Target, the TrpR-like protein YerC/YecD from Bacillota: MKELLANRETRQLLEAVLQLHSIDEAAAFFADIGTVAELKSLAQRLEVARLLKSNATYAQIEALTGASTATISRVKRFLQYGAGGYELILPRLPE

Starting design, an 84-residue minibinder: SPQEEENREIERWFGEHRVELIRDIRETEAHLERVRRGEEPGLGDEEQEELRERLENRLASLRVDLMLLALNRMAFREKVEANQ

Computed backbone of the complex, before any changes:
Amino acid sequence: MKELLANRETRQLLEAVLQLHSIDEAAAFFADIGTVAELKSLAQRLEVARLLKSNATYAQIEALTGASTATISRVKRFLQYGAGGYELILPRLPE
Amino acid sequence: SPQEEENREIERWFGEHRVELIRDIRETEAHLERVRRGEEPGLGDEEQEELRERLENRLASLRVDLMLLALNRMAFREKVEANQ
């Protein structure tokens, strides 16, 4: 993370994210900078993380999200040993 | 120590998943190239277009996964270093 944040362009991207103040603004920004497939993939991982924290089984998560077992296993590992981003953001999101 | 052994297992896990993702990306890229060259016999135009789109979406997803794995591996190593 320290090396990532040392990169000026990466810091600028993260600062741009911090300046988004509505869903409409976020949708416009990510539609310009990313692809639909990339956004859907990121959205899927966030939902997998949410369901794992709610103690859903892998079978339930696969049925609800379409995520593969491999994807679910990686998200679970990141929840346990990753950067802490899921733990930070999930309680802040509206229900 | 139990903590050091656990840390080695987790680092090994990151390494194994990196190899797996790179392999899956290479295989998906090769498959997509064959579809783009029209080397998938037995498919009509609509079926080939659907397959191409599916492979492109899979490739985007795998590349996101490789990026996320790399970021989380970096975060993990920083936590291990801070505890030393």

The site was largely helical and offered both charge and nonpolar surface. In the starting model, the binder's first helix lay against the target's R74, R77, F78 and Y81. Its second helix ran from the target's E38, S41, L42 and R45, past R74 and F78, to the loop residues G82 and A83 and the N-terminal M1, K2 and L4. All structures and binding effects described here were computed, and would need to be confirmed by experiment. Each mutation was made in the binder, and each mutant was compared with the incumbent, the best design up to that point.

V64H lowered predicted affinity sharply. The valine, on the second helix, had rested against the target's E38 and L42, whereas the histidine mutant could not be placed with confidence. A larger, polar ring probably suited this partly nonpolar spot less well than a compact aliphatic group.

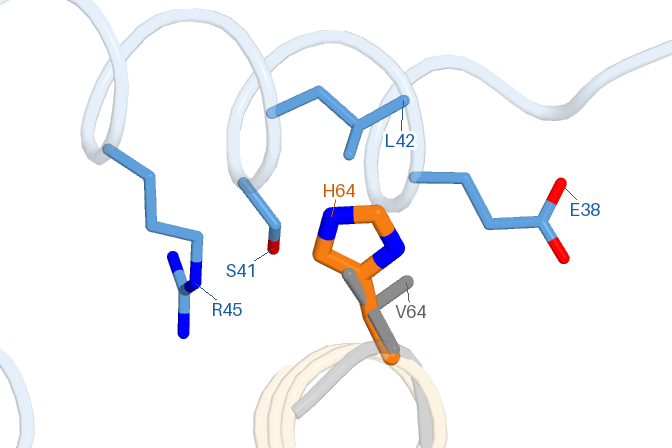
V64H, overlaid on the earlier design's pose, near the target's E38, S41, L42 and R45, with the old side chain gray, the new one orange and target residues blue. Here and below, any dashes link polar atoms that lie close in one sampled model; the description keeps to bonds found in a majority of the models.

N72Y was expected to hurt binding severely. Farther along the second helix, the asparagine had lain against the target's F78 and G82 while hydrogen bonding to the backbone of A83. No reliable pose emerged with tyrosine, which may have been too long to fit so near the target's main chain.

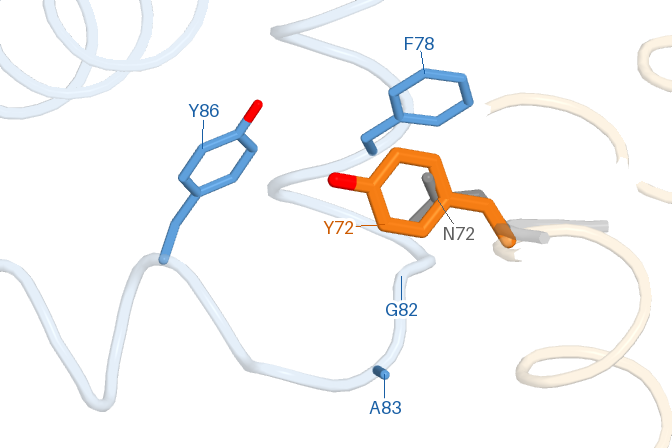
N72Y with the target's F78, G82, A83 and Y86.

With L21F, predicted affinity decreased. Leucine and phenylalanine at this first-helix position both packed against the target's R74, so the contacts did not explain the loss. An aromatic ring can pair well with arginine, but offered no advantage in this model.

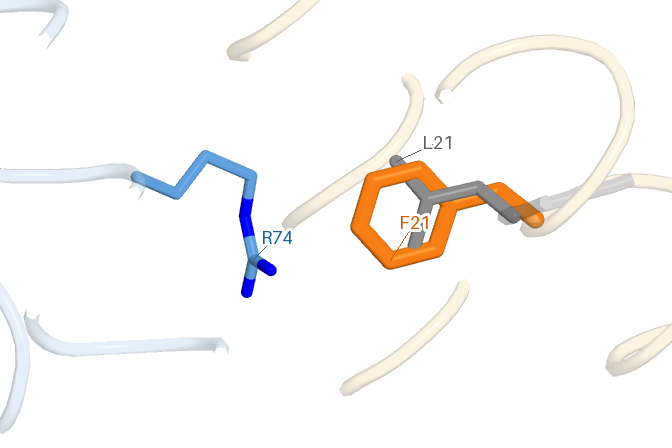
L21F beside the target's R74.

Predicted binding was greatly reduced by E78I. The glutamate, near the end of the second helix, had touched the target's M1 and formed hydrogen bonds to the backbone of M1 and K2. An isoleucine side chain cannot accept such bonds, a plausible reason why the mutant had no well-defined placement.

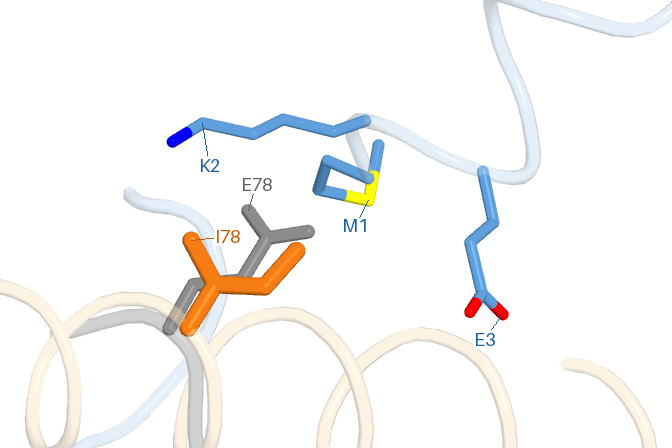
E78I, overlaid on the earlier design's pose, near the target's M1, K2 and E3.

L21M gave a much lower predicted affinity. The leucine's contact with the target's R74 gave way to an uncertain model of the complex. Methionine is also nonpolar and similar in volume, which suggested that leucine's branched shape mattered.

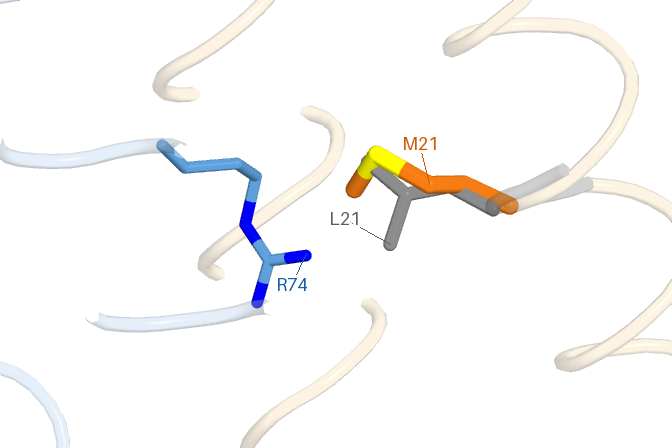
L21M beside the target's R74.

L69H left predicted binding essentially unchanged. On the second helix, the leucine had packed against the target's F78, while the histidine only grazed F78 and R74. Close packing here seemed to contribute little, and the starting design remained the incumbent.

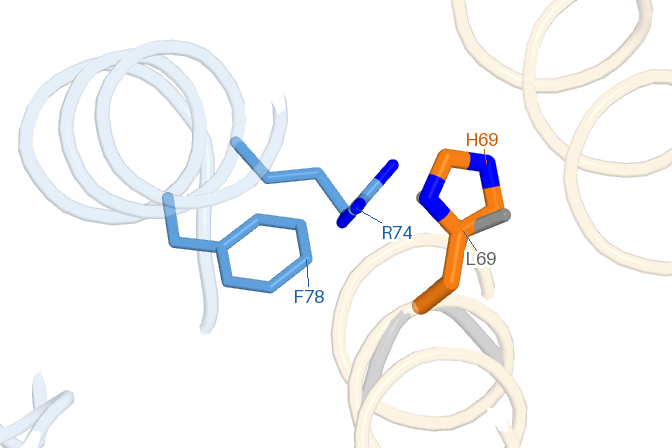
L69H with the target's R74 and F78.

I10V increased predicted affinity, and the mutant became the incumbent. Both side chains, early in the first helix, lay against the target's Y81, so the contacts gave no clear reason for the gain. Valine is shorter by one carbon and may have let the helix settle more comfortably against the ring.

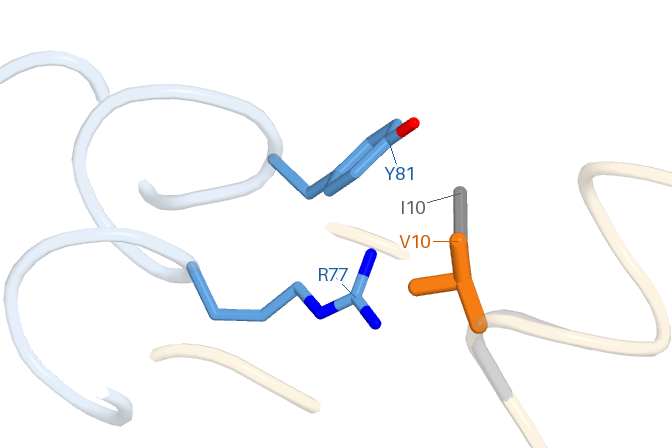
I10V with the target's R77 and Y81.

For L21Y, predicted affinity was far lower than for the new incumbent. Leucine had leaned on the target's R74, but tyrosine yielded no dependable arrangement of the two proteins. Like phenylalanine, it probably matched the available space poorly, and it added a hydroxyl that would need water or a polar partner.

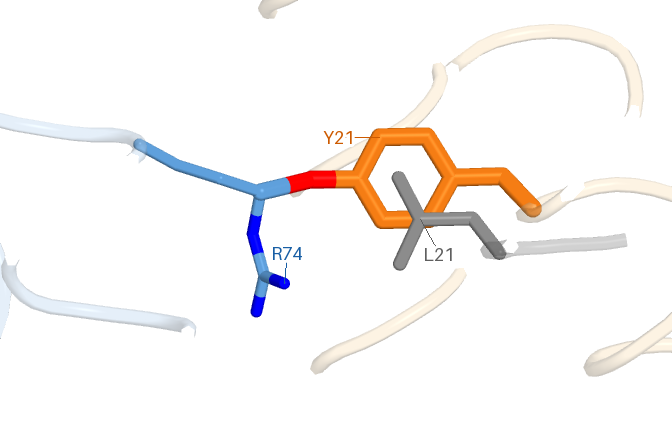
L21Y beside the target's R74.

L71E reduced predicted binding drastically. This second-helix leucine had made a hydrophobic contact with the target's L4, and with glutamate the binder's position became uncertain. A carboxylate pressed against a leucine would lose water without gaining a partner, which could account for the result.

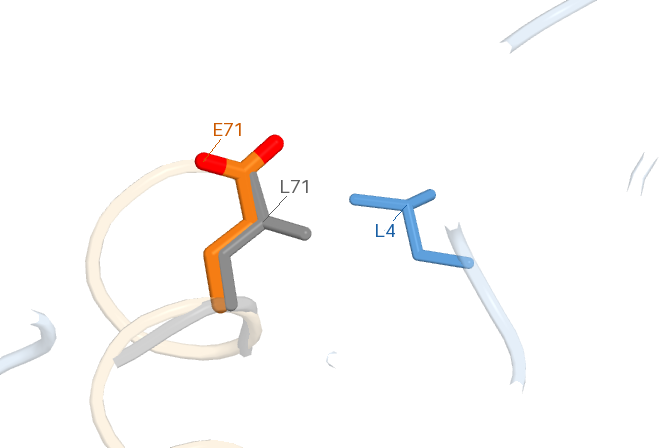
L71E, overlaid on the earlier design's pose, near the target's L4.

Predicted affinity fell steeply with N72W. The asparagine's fit against the target's F78, G82 and A83 was replaced by no trustworthy pose. Taken with the tyrosine mutant, this suggested that a large ring could not stand in for a small amide bonded to the target's backbone.

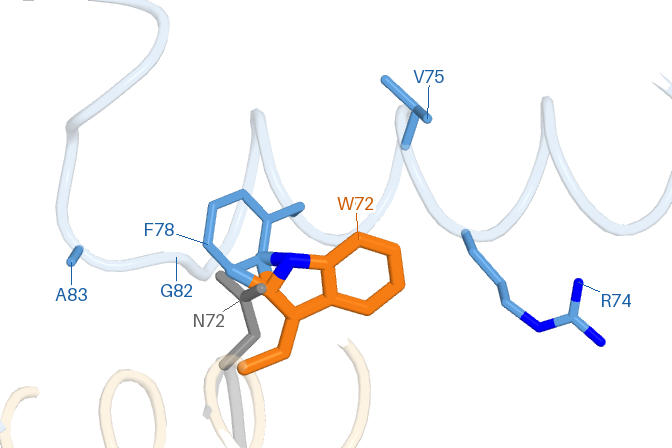
N72W with the target's R74, V75, F78, G82 and A83.

D65Y was expected to hurt binding badly. The aspartate, on the second helix, had formed salt bridges with the target's R45 and R74 and also packed against R74. The tyrosine mutant could not be positioned reliably, probably because it removed the negative charge between the arginines and put a bulky ring in its place.

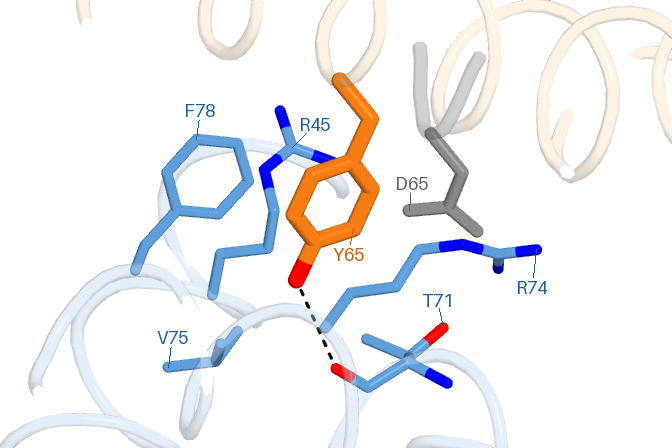
D65Y with the target's R45, T71, R74, V75 and F78.

With S61D, predicted affinity was higher, and the mutation was carried forward alongside I10V. The serine, one turn before D65, had hydrogen bonded to the target's S41 and R45. Aspartate kept the bond to S41 and made a salt bridge with R45, the likely source of the gain. Elsewhere, the binder's H17 acquired a hydrogen bond to the target's R74 and its V64 came against S41 and R45, while D65 stopped packing on R74 but kept its salt bridges.

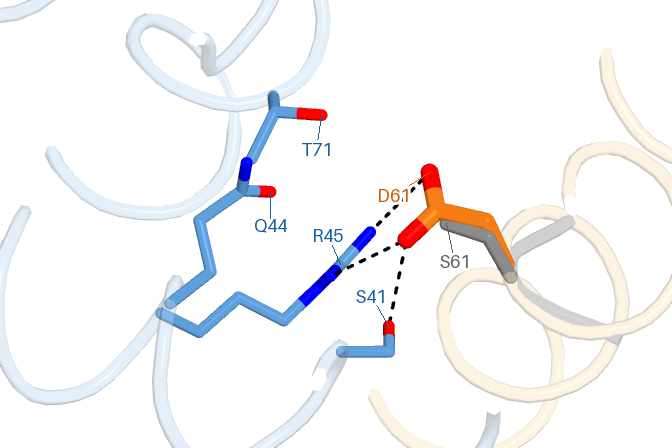
S61D with the target's S41, Q44, R45 and T71.

H17Q improved predicted binding and joined I10V and S61D in the incumbent. The histidine, on the first helix, had hydrogen bonded to the target's R74; glutamine did the same and also packed against it. The binder's D65 regained its packing on R74 and L68 lay against the target's L42, although V64 lost touch with R45. A flexible side chain with a good hydrogen-bond acceptor may have fitted the arginine better than a rigid ring.

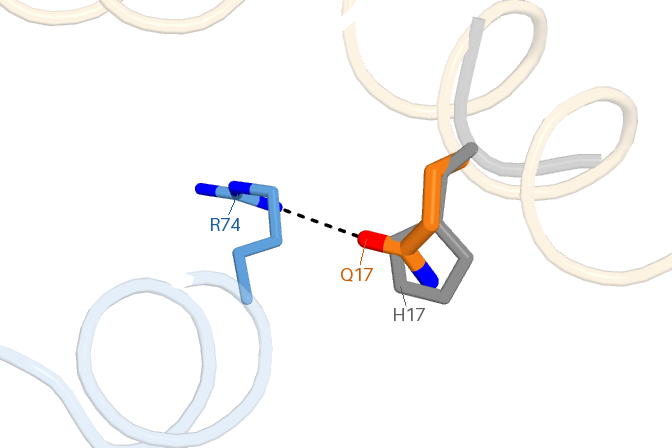
H17Q beside the target's R74.

L21W caused a large decrease in predicted affinity. Where leucine had packed against the target's R74, tryptophan left the binding geometry unresolved. Since three aromatic residues and methionine had all fared worse, the position seemed to select for shape as well as hydrophobicity.

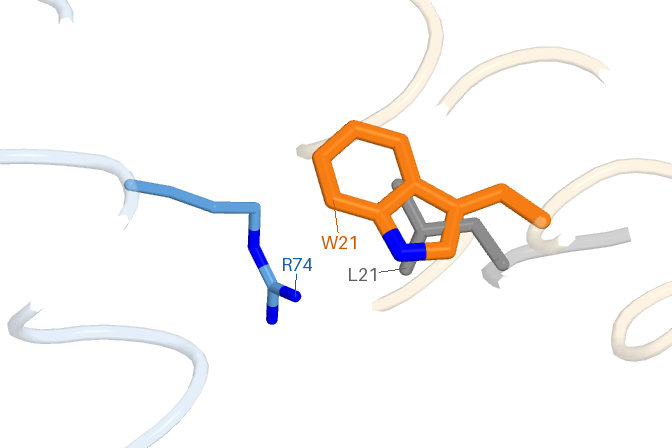
L21W beside the target's R74.

Predicted binding stayed about the same with L69V, which was not retained. Valine touched the target's F78 as leucine had. The binder's L68 shifted its contact from the target's L42 to F78, and Q17 and D65 no longer packed against R74. As with histidine, the outcome pointed to a tolerant position.

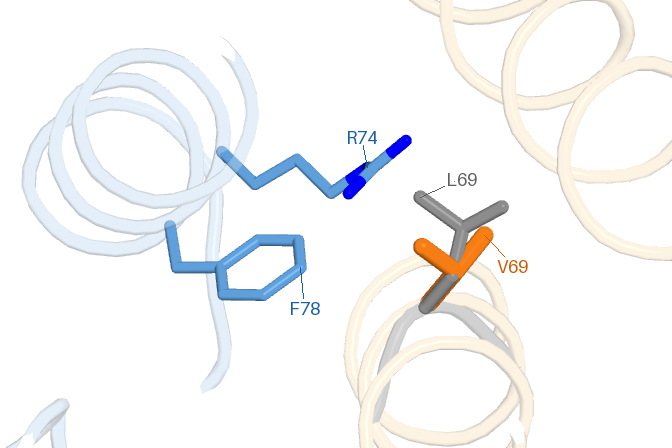
L69V with the target's R74 and F78.

E78R lowered predicted affinity. The glutamate had held the backbone of the target's M1 and K2, whereas arginine found no lasting contact, and the binder's A75 also lost its hold on M1. Neither arginine nor isoleucine has a side chain that accepts hydrogen bonds, so both results fitted a need for an acceptor at the target's N-terminus.

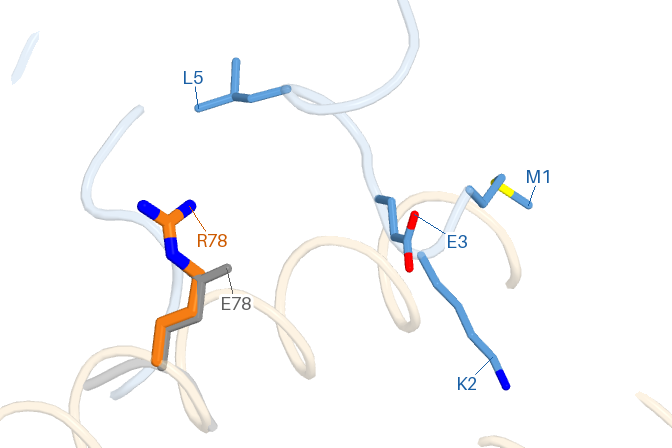
E78R with the target's M1, K2, E3 and L5.

Q17D made little difference to predicted affinity, and glutamine stayed. Aspartate still packed against the target's R74 and turned the hydrogen bond into a salt bridge. Meanwhile the binder's L68 gained a contact with the target's F78 and its F14 lost one. The added charge may have brought little because R74 was already paired with the binder's D65.

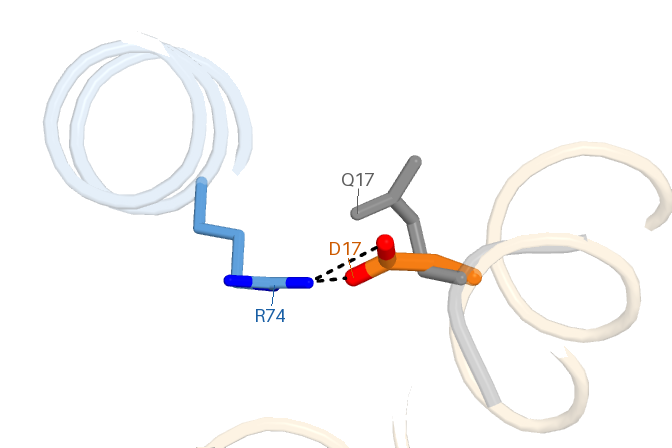
Q17D beside the target's R74.

L71I was roughly neutral for predicted binding and was not kept. Isoleucine preserved the leucine's contact with the target's L4, though the binder's Q17 and D65 ceased to pack against R74. Set beside the glutamate mutant, this implied that nonpolar character mattered more here than exact branching.

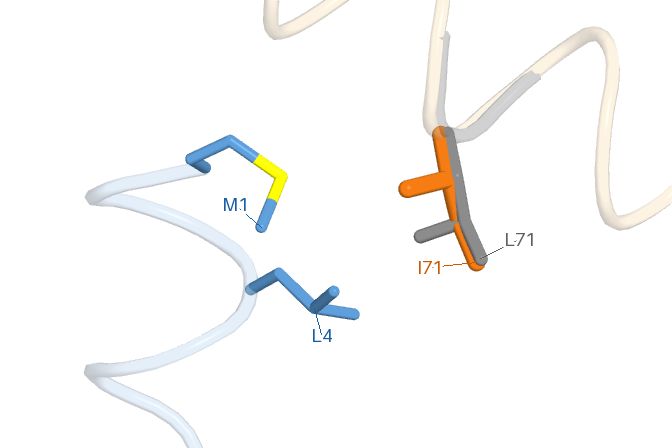
L71I with the target's M1 and L4.

The best design overall was I10V+H17Q+S61D, with a confidently modelled interface and a predicted affinity far higher than that of the starting design.

Final design: SPQEEENREVERWFGEQRVELIRDIRETEAHLERVRRGEEPGLGDEEQEELRERLENRLADLRVDLMLLALNRMAFREKVEANQ

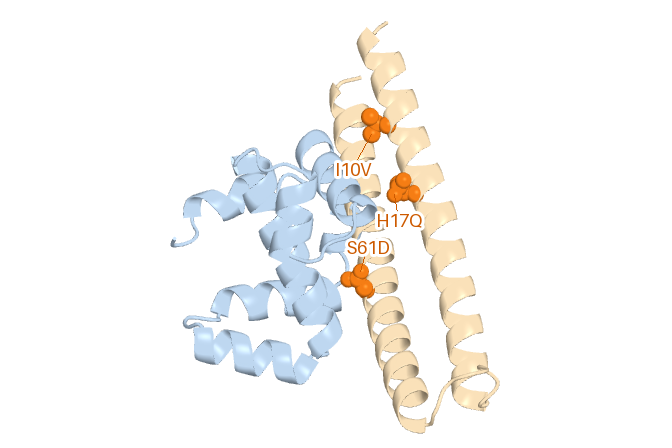
The final complex, with the target pale blue, the binder pale orange and the side chains that differ from the start as orange spheres.

Against this target, the predictions favored a binder that met the arginines R45 and R74 with compact acidic and polar groups. Aspartate at binder position 65 bridged the two, aspartate at 61 engaged R45 and S41, and glutamine or aspartate at 17 served R74. Toward the other end of the site, they favored side chains able to bond to the target's backbone: asparagine at 72 for A83, and glutamate at 78 for M1 and K2.

The preferred nonpolar contacts came from modest, branched side chains: valine at 10 against the target's Y81, leucine at 21 against R74, valine at 64 against E38, S41 and L42, and leucine or isoleucine at 71 against L4. The binder's W13 and F14 covered the target's F78 in the final model, but their importance was untested, and position 69 accepted leucine, valine or histidine about equally. The predictions argued against the larger rings tried at 21, 64, 65 and 72, methionine at 21, a carboxylate facing the target's L4, and the loss of the hydrogen-bond acceptor at binder position 78.